# Side-chain swaps in a minibinder against bacterial calpastatin

A leucine on one helix of bacterial calpastatin lay at the heart of the site, where the first and third helices of a 79-residue minibinder both met the target. All structures and binding outcomes described here were computed predictions, and none was measured.

Target sequence: MNLQRFLDAQAPVYDRALEELKAGCKQSHWIWFVFPQHRGLGCSQRAQFYGIECLDEARAFQKHPVLGPRLHECTTAVLSHTRKSASQILGAPDDLKFFSCMTLFSEAAPEELVFRLALQAFFNGAKDPETLRLCGLTSRKPLSVRAATSGNQHNLSAVSEPHMR

Starting binder: MSELNDDELKELLKKVKSQFANLASYMAKNGDKSEASKREERRLGARTFEILAEFERRGAMDDDVGAILRYLQHWAPQQ

That leucine, target L96, was flanked by the opposite charges of D95 and K97. Each candidate carried one swap in the binder and was compared with the baseline, the best design up to that point.

## A67->F

A67->F, placed in the starting design, seemed highly favorable to predicted binding. The alanine, on the third helix, had touched only target L96, whereas phenylalanine also reached Q37, L41 and K97. The ring probably filled space that a methyl group had left empty. This candidate became the baseline.

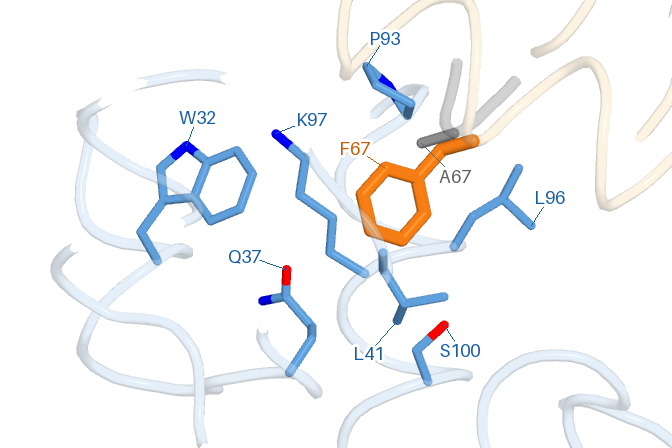
A67->F, with the old side chain in gray, the new one in orange, and target residues including Q37, L41, L96 and K97 in blue. The close-ups each come from a single predicted structure, whose polar contacts are dashed; only those that persist from model to model count as bonds in the text.

## H74->Y

H74->Y was best regarded as neutral for predicted binding. Either ring at this third-helix position rested against target P129. The binder shifted and its F20 met target V159, without evident benefit, so the baseline stood.

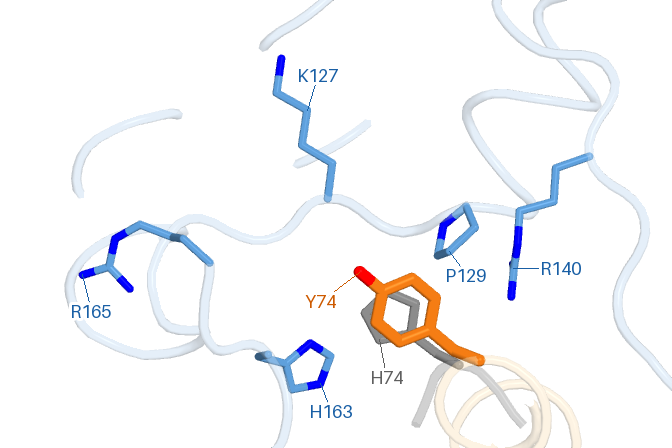
H74->Y with target K127, P129 and R140.

## E56->F

In the E56->F candidate, the modelled interaction was greatly weakened. The glutamate, on the second helix, had no stable target contact, and the altered binder could not be placed reliably. The contacts therefore left the loss unexplained, and the swap was dropped.

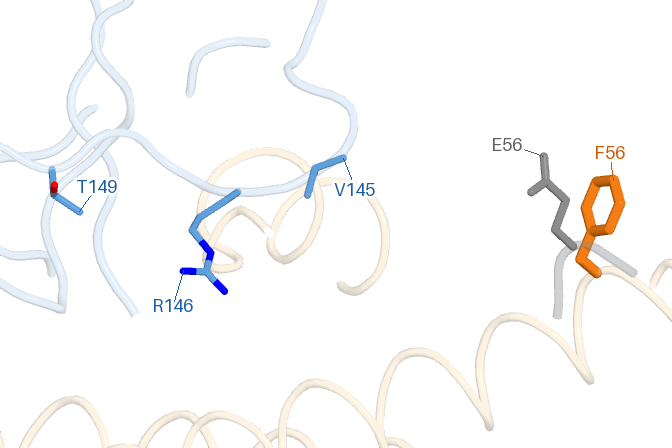
E56->F with target V145, R146 and T149.

## K29->N

The prediction was that K29->N would compromise binding. The first-helix lysine had hydrogen-bonded to the backbone of target T82 and K84. Asparagine, probably too short to reach that loop, made no lasting contact, and the binder moved. Lysine was retained.

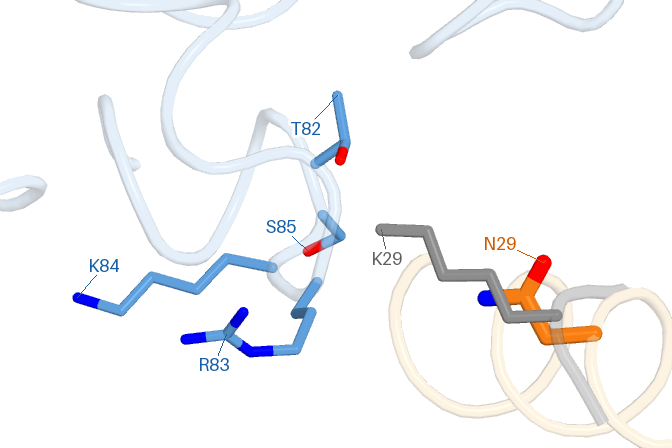
K29->N with target T82, R83, K84 and S85.

## W75->V

As modelled, W75->V left the binder about as sticky as before. The third-helix tryptophan had only grazed target V159, so little seemed to be lost when valine found no partner in the shifted complex. The baseline was unchanged.

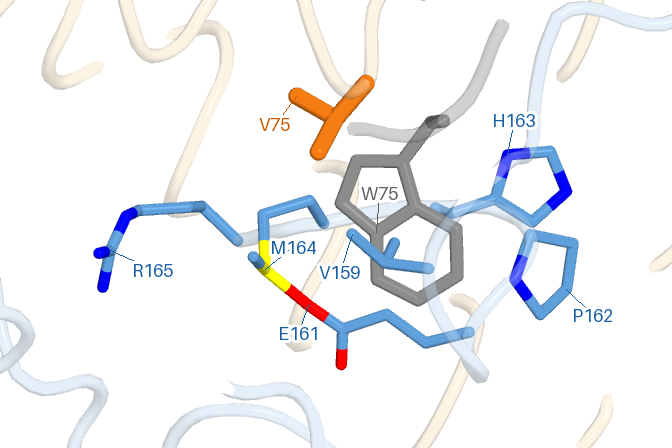
W75->V with target V159, E161 and P162.

## E56->Y

The model estimated that E56->Y sharply diminished binding. The binder changed position, but neither side chain held a steady target contact. Both aromatic replacements here had thus fared badly, for reasons the contacts did not reveal, and glutamate stayed.

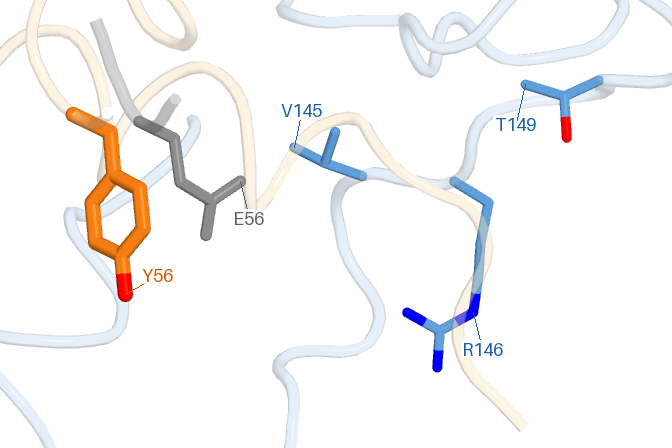
E56->Y with target V145, R146 and T149.

## E50->R

Introduced into the baseline, E50->R appeared inconsequential for predicted binding. The second-helix glutamate had lacked a regular partner, while arginine formed a salt bridge with target E161 as the binder shifted. Such pairs often barely repay the cost of shedding water, which may have applied here. The swap was not kept.

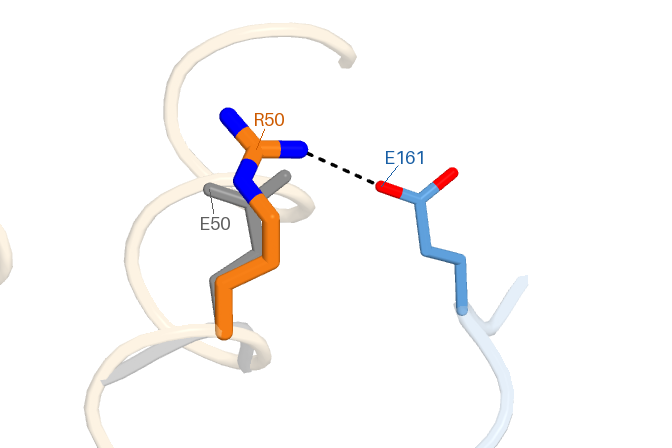
E50->R with target E161, the old binder laid onto the new pose.

## A28->W

A28->W amounted to an upgrade in predicted binding. Alanine at this first-helix position had made no consistent contact. In an adjusted pose, tryptophan lay against target A121 and N124 and hydrogen-bonded to the latter. Its large ring, offering both nonpolar surface and a hydrogen-bond donor, plausibly extended the interface. The swap joined F67 in the baseline.

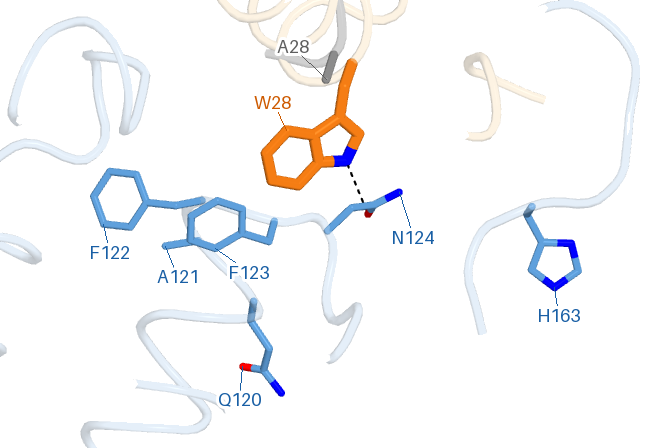
A28->W with target A121, F122 and N124.

## F67->L

With F67->L, the computed interaction was weakened. Leucine kept contact with target L96 and K97 but lost Q37 and L41, although binder Y71 reached target F99 as the pose changed. Since both alanine and leucine trailed phenylalanine, the position seemed to reward reach as well as hydrophobicity. Phenylalanine remained.

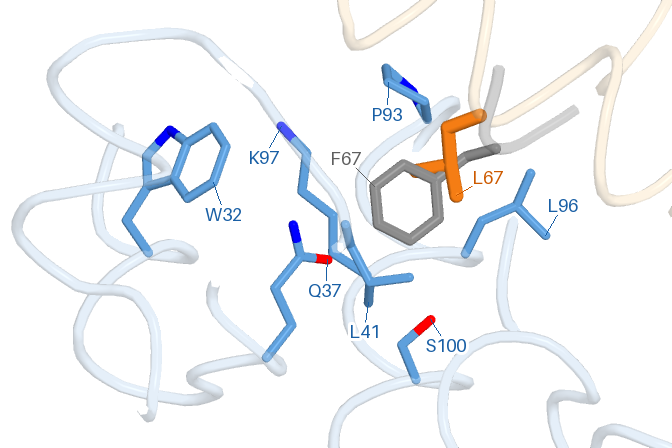
F67->L with target Q37, L41, L96 and K97.

## K17->L

Binding was expected to be severely compromised if K17->L were made. The first-helix lysine had formed a salt bridge with target D95 and leaned against L96, and leucine exchanged both for target A92. The binder also shifted, its W75 meeting target F99 while its E56 lost a contact it had by then acquired with target V145. Leaving D95 without this polar partner was a likely cost, and the swap was discarded.

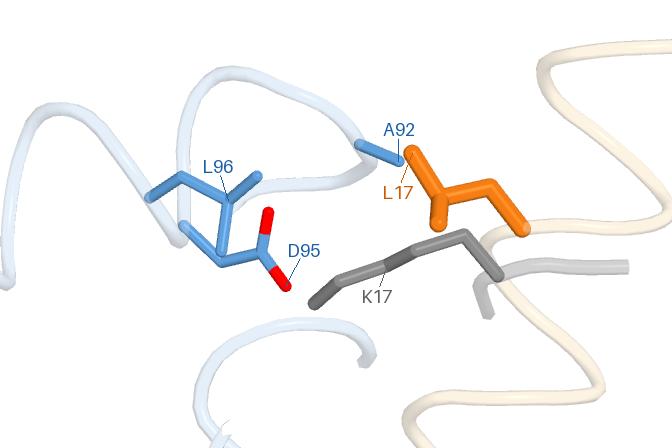
K17->L with target A92, D95 and L96.

## I68->V

I68->V made the modelled binder neither noticeably more nor less sticky. The third-helix isoleucine had sat against target P93, whereas valine, in a shifted pose, merely brushed P93 and L96. Close packing here apparently mattered little. The baseline kept isoleucine.

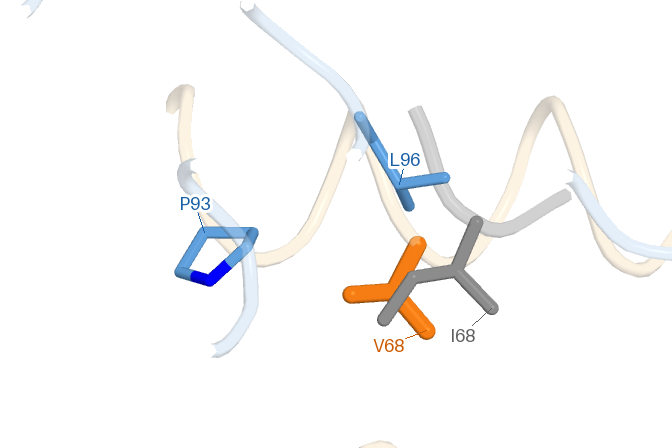
I68->V with target P93 and L96.

## D64->E

By the model's estimate, D64->E greatly diminished binding. The third-helix aspartate had nestled against target P93 and formed a salt bridge with K97. With glutamate, no dependable arrangement of the complex emerged. Because the charge was unchanged, the extra length may have spoiled a tight fit, although this remained uncertain. Aspartate was retained.

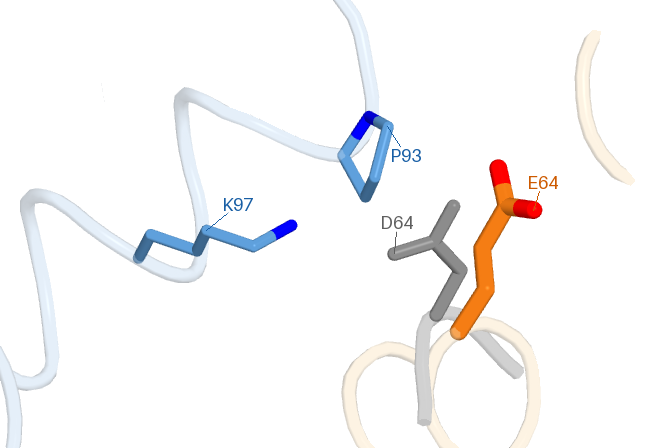
D64->E with target P93 and K97.

## K17->Y

In the baseline, K17->Y seemed strongly favorable to predicted binding. Tyrosine replaced the salt bridge to target D95 with a hydrogen bond and lay across A92, D95 and L96. Elsewhere, binder Y71 gained contact with target F99, and binder P77 with target L143.

Taken with the leucine result, this suggested that a positive charge was dispensable if the side chain still offered D95 a polar partner and covered L96. Tyrosine did both with a broader surface than lysine, and it was carried forward with W28 and F67.

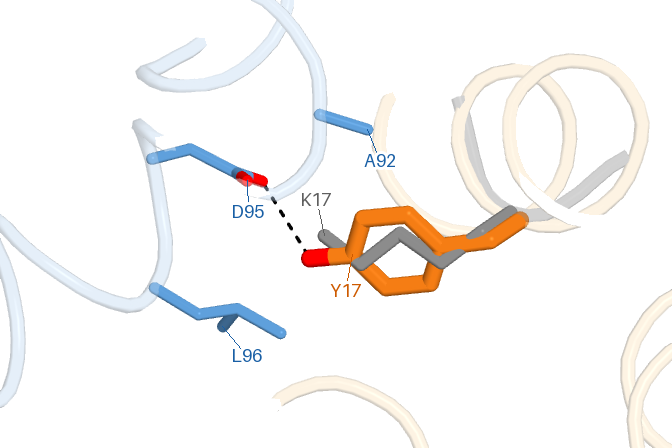
K17->Y with target A92, D95 and L96.

## D63->W

D63->W represented a large downgrade in predicted binding. The third-helix aspartate had touched target G42 and hydrogen-bonded to the backbone of C43 and S44 and to the S44 side chain. Tryptophan instead pressed against target W32, L41, G42 and K97, bonding to the L41 backbone.

The binder moved, and its F49, E56 and F67 lost contact with target T149, V145 and Q37, respectively. Added bulk apparently could not replace a compact carboxylate matched to the loop's hydrogen-bond donors. The swap was rejected.

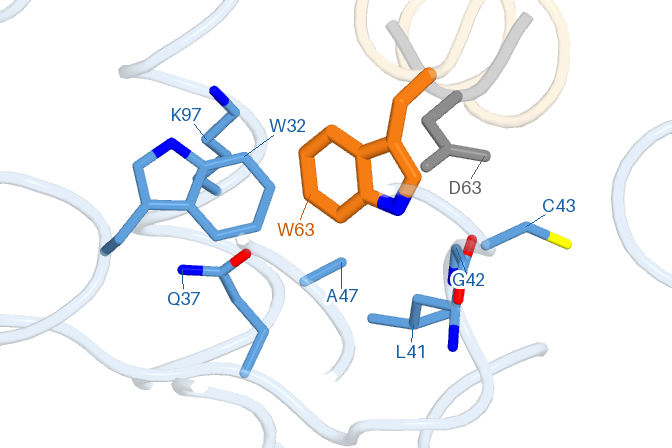
D63->W with target W32, L41, G42, C43 and K97.

## H74->Y in a different baseline

When H74->Y was made alongside binder Y17 and W28, the predicted interaction was essentially preserved. Tyrosine kept histidine's contact with target P129 and added P142, while binder F49 parted from target A148 and T149. Gain and loss may have cancelled, and histidine stayed.

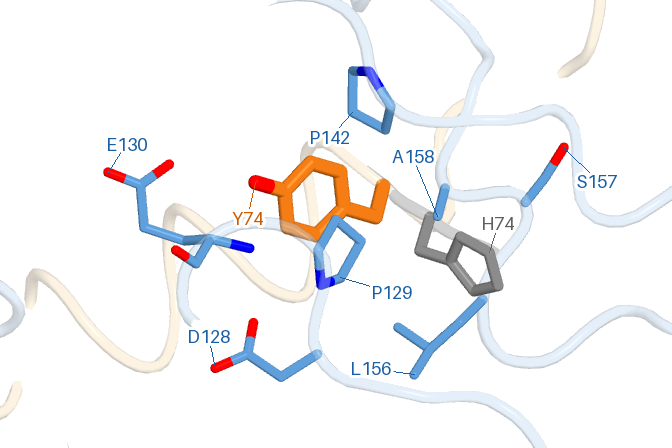
H74->Y with target P129, E130 and P142.

## S18->K

The model indicated that S18->K would leave binding largely untouched. The first-helix serine's hydrogen bond to target S87 gave way to lysine resting on target A92, suggesting that the bond was replaceable. The swap was not adopted.

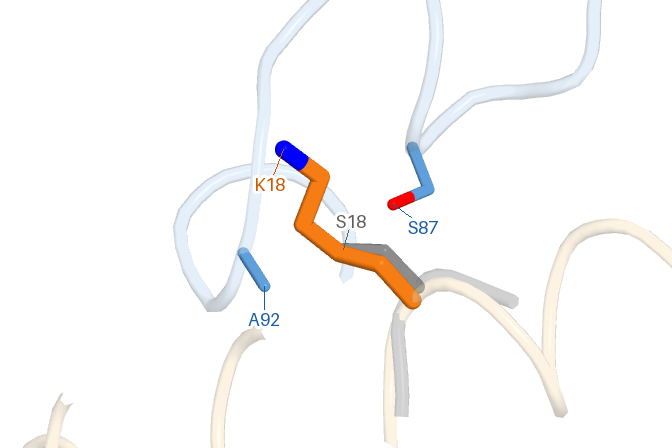
S18->K with target S87 and A92.

## The design with K17->Y, A28->W and A67->F

The best design combined these three swaps. It was predicted to bind far better than the starting binder, and its interface was modelled with confidence.

Final binder: MSELNDDELKELLKKVYSQFANLASYMWKNGDKSEASKREERRLGARTFEILAEFERRGAMDDDVGFILRYLQHWAPQQ

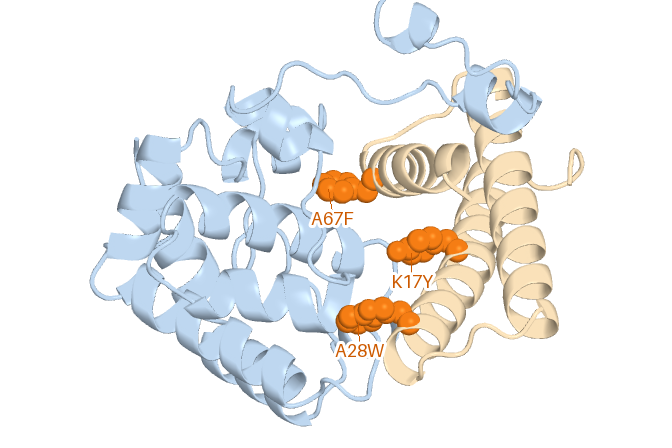
The final complex, with the target in pale blue, the binder in pale orange, and the side chains from K17->Y, A28->W and A67->F as orange spheres.

The predictions favored aromatic side chains at three binder positions. Phenylalanine at 67 spanned target Q37, L41, L96 and K97. Tyrosine at 17 covered target A92 and L96 while hydrogen-bonding to D95, and tryptophan at 28 reached target A121, F122 and N124. They also favored keeping the binder's polar anchors: D63 at the target C43 and S44 loop, D64 opposite target K97, and the long K29 at the backbone of target T82 and K84.

The swaps tried at binder positions 18, 50, 68, 74 and 75 made little predicted difference, even when they added contacts. The predictions argued against leucine at 17, shorter side chains at 29 or 67, aromatic rings at 56, tryptophan at 63, and even the modest lengthening of aspartate to glutamate at 64.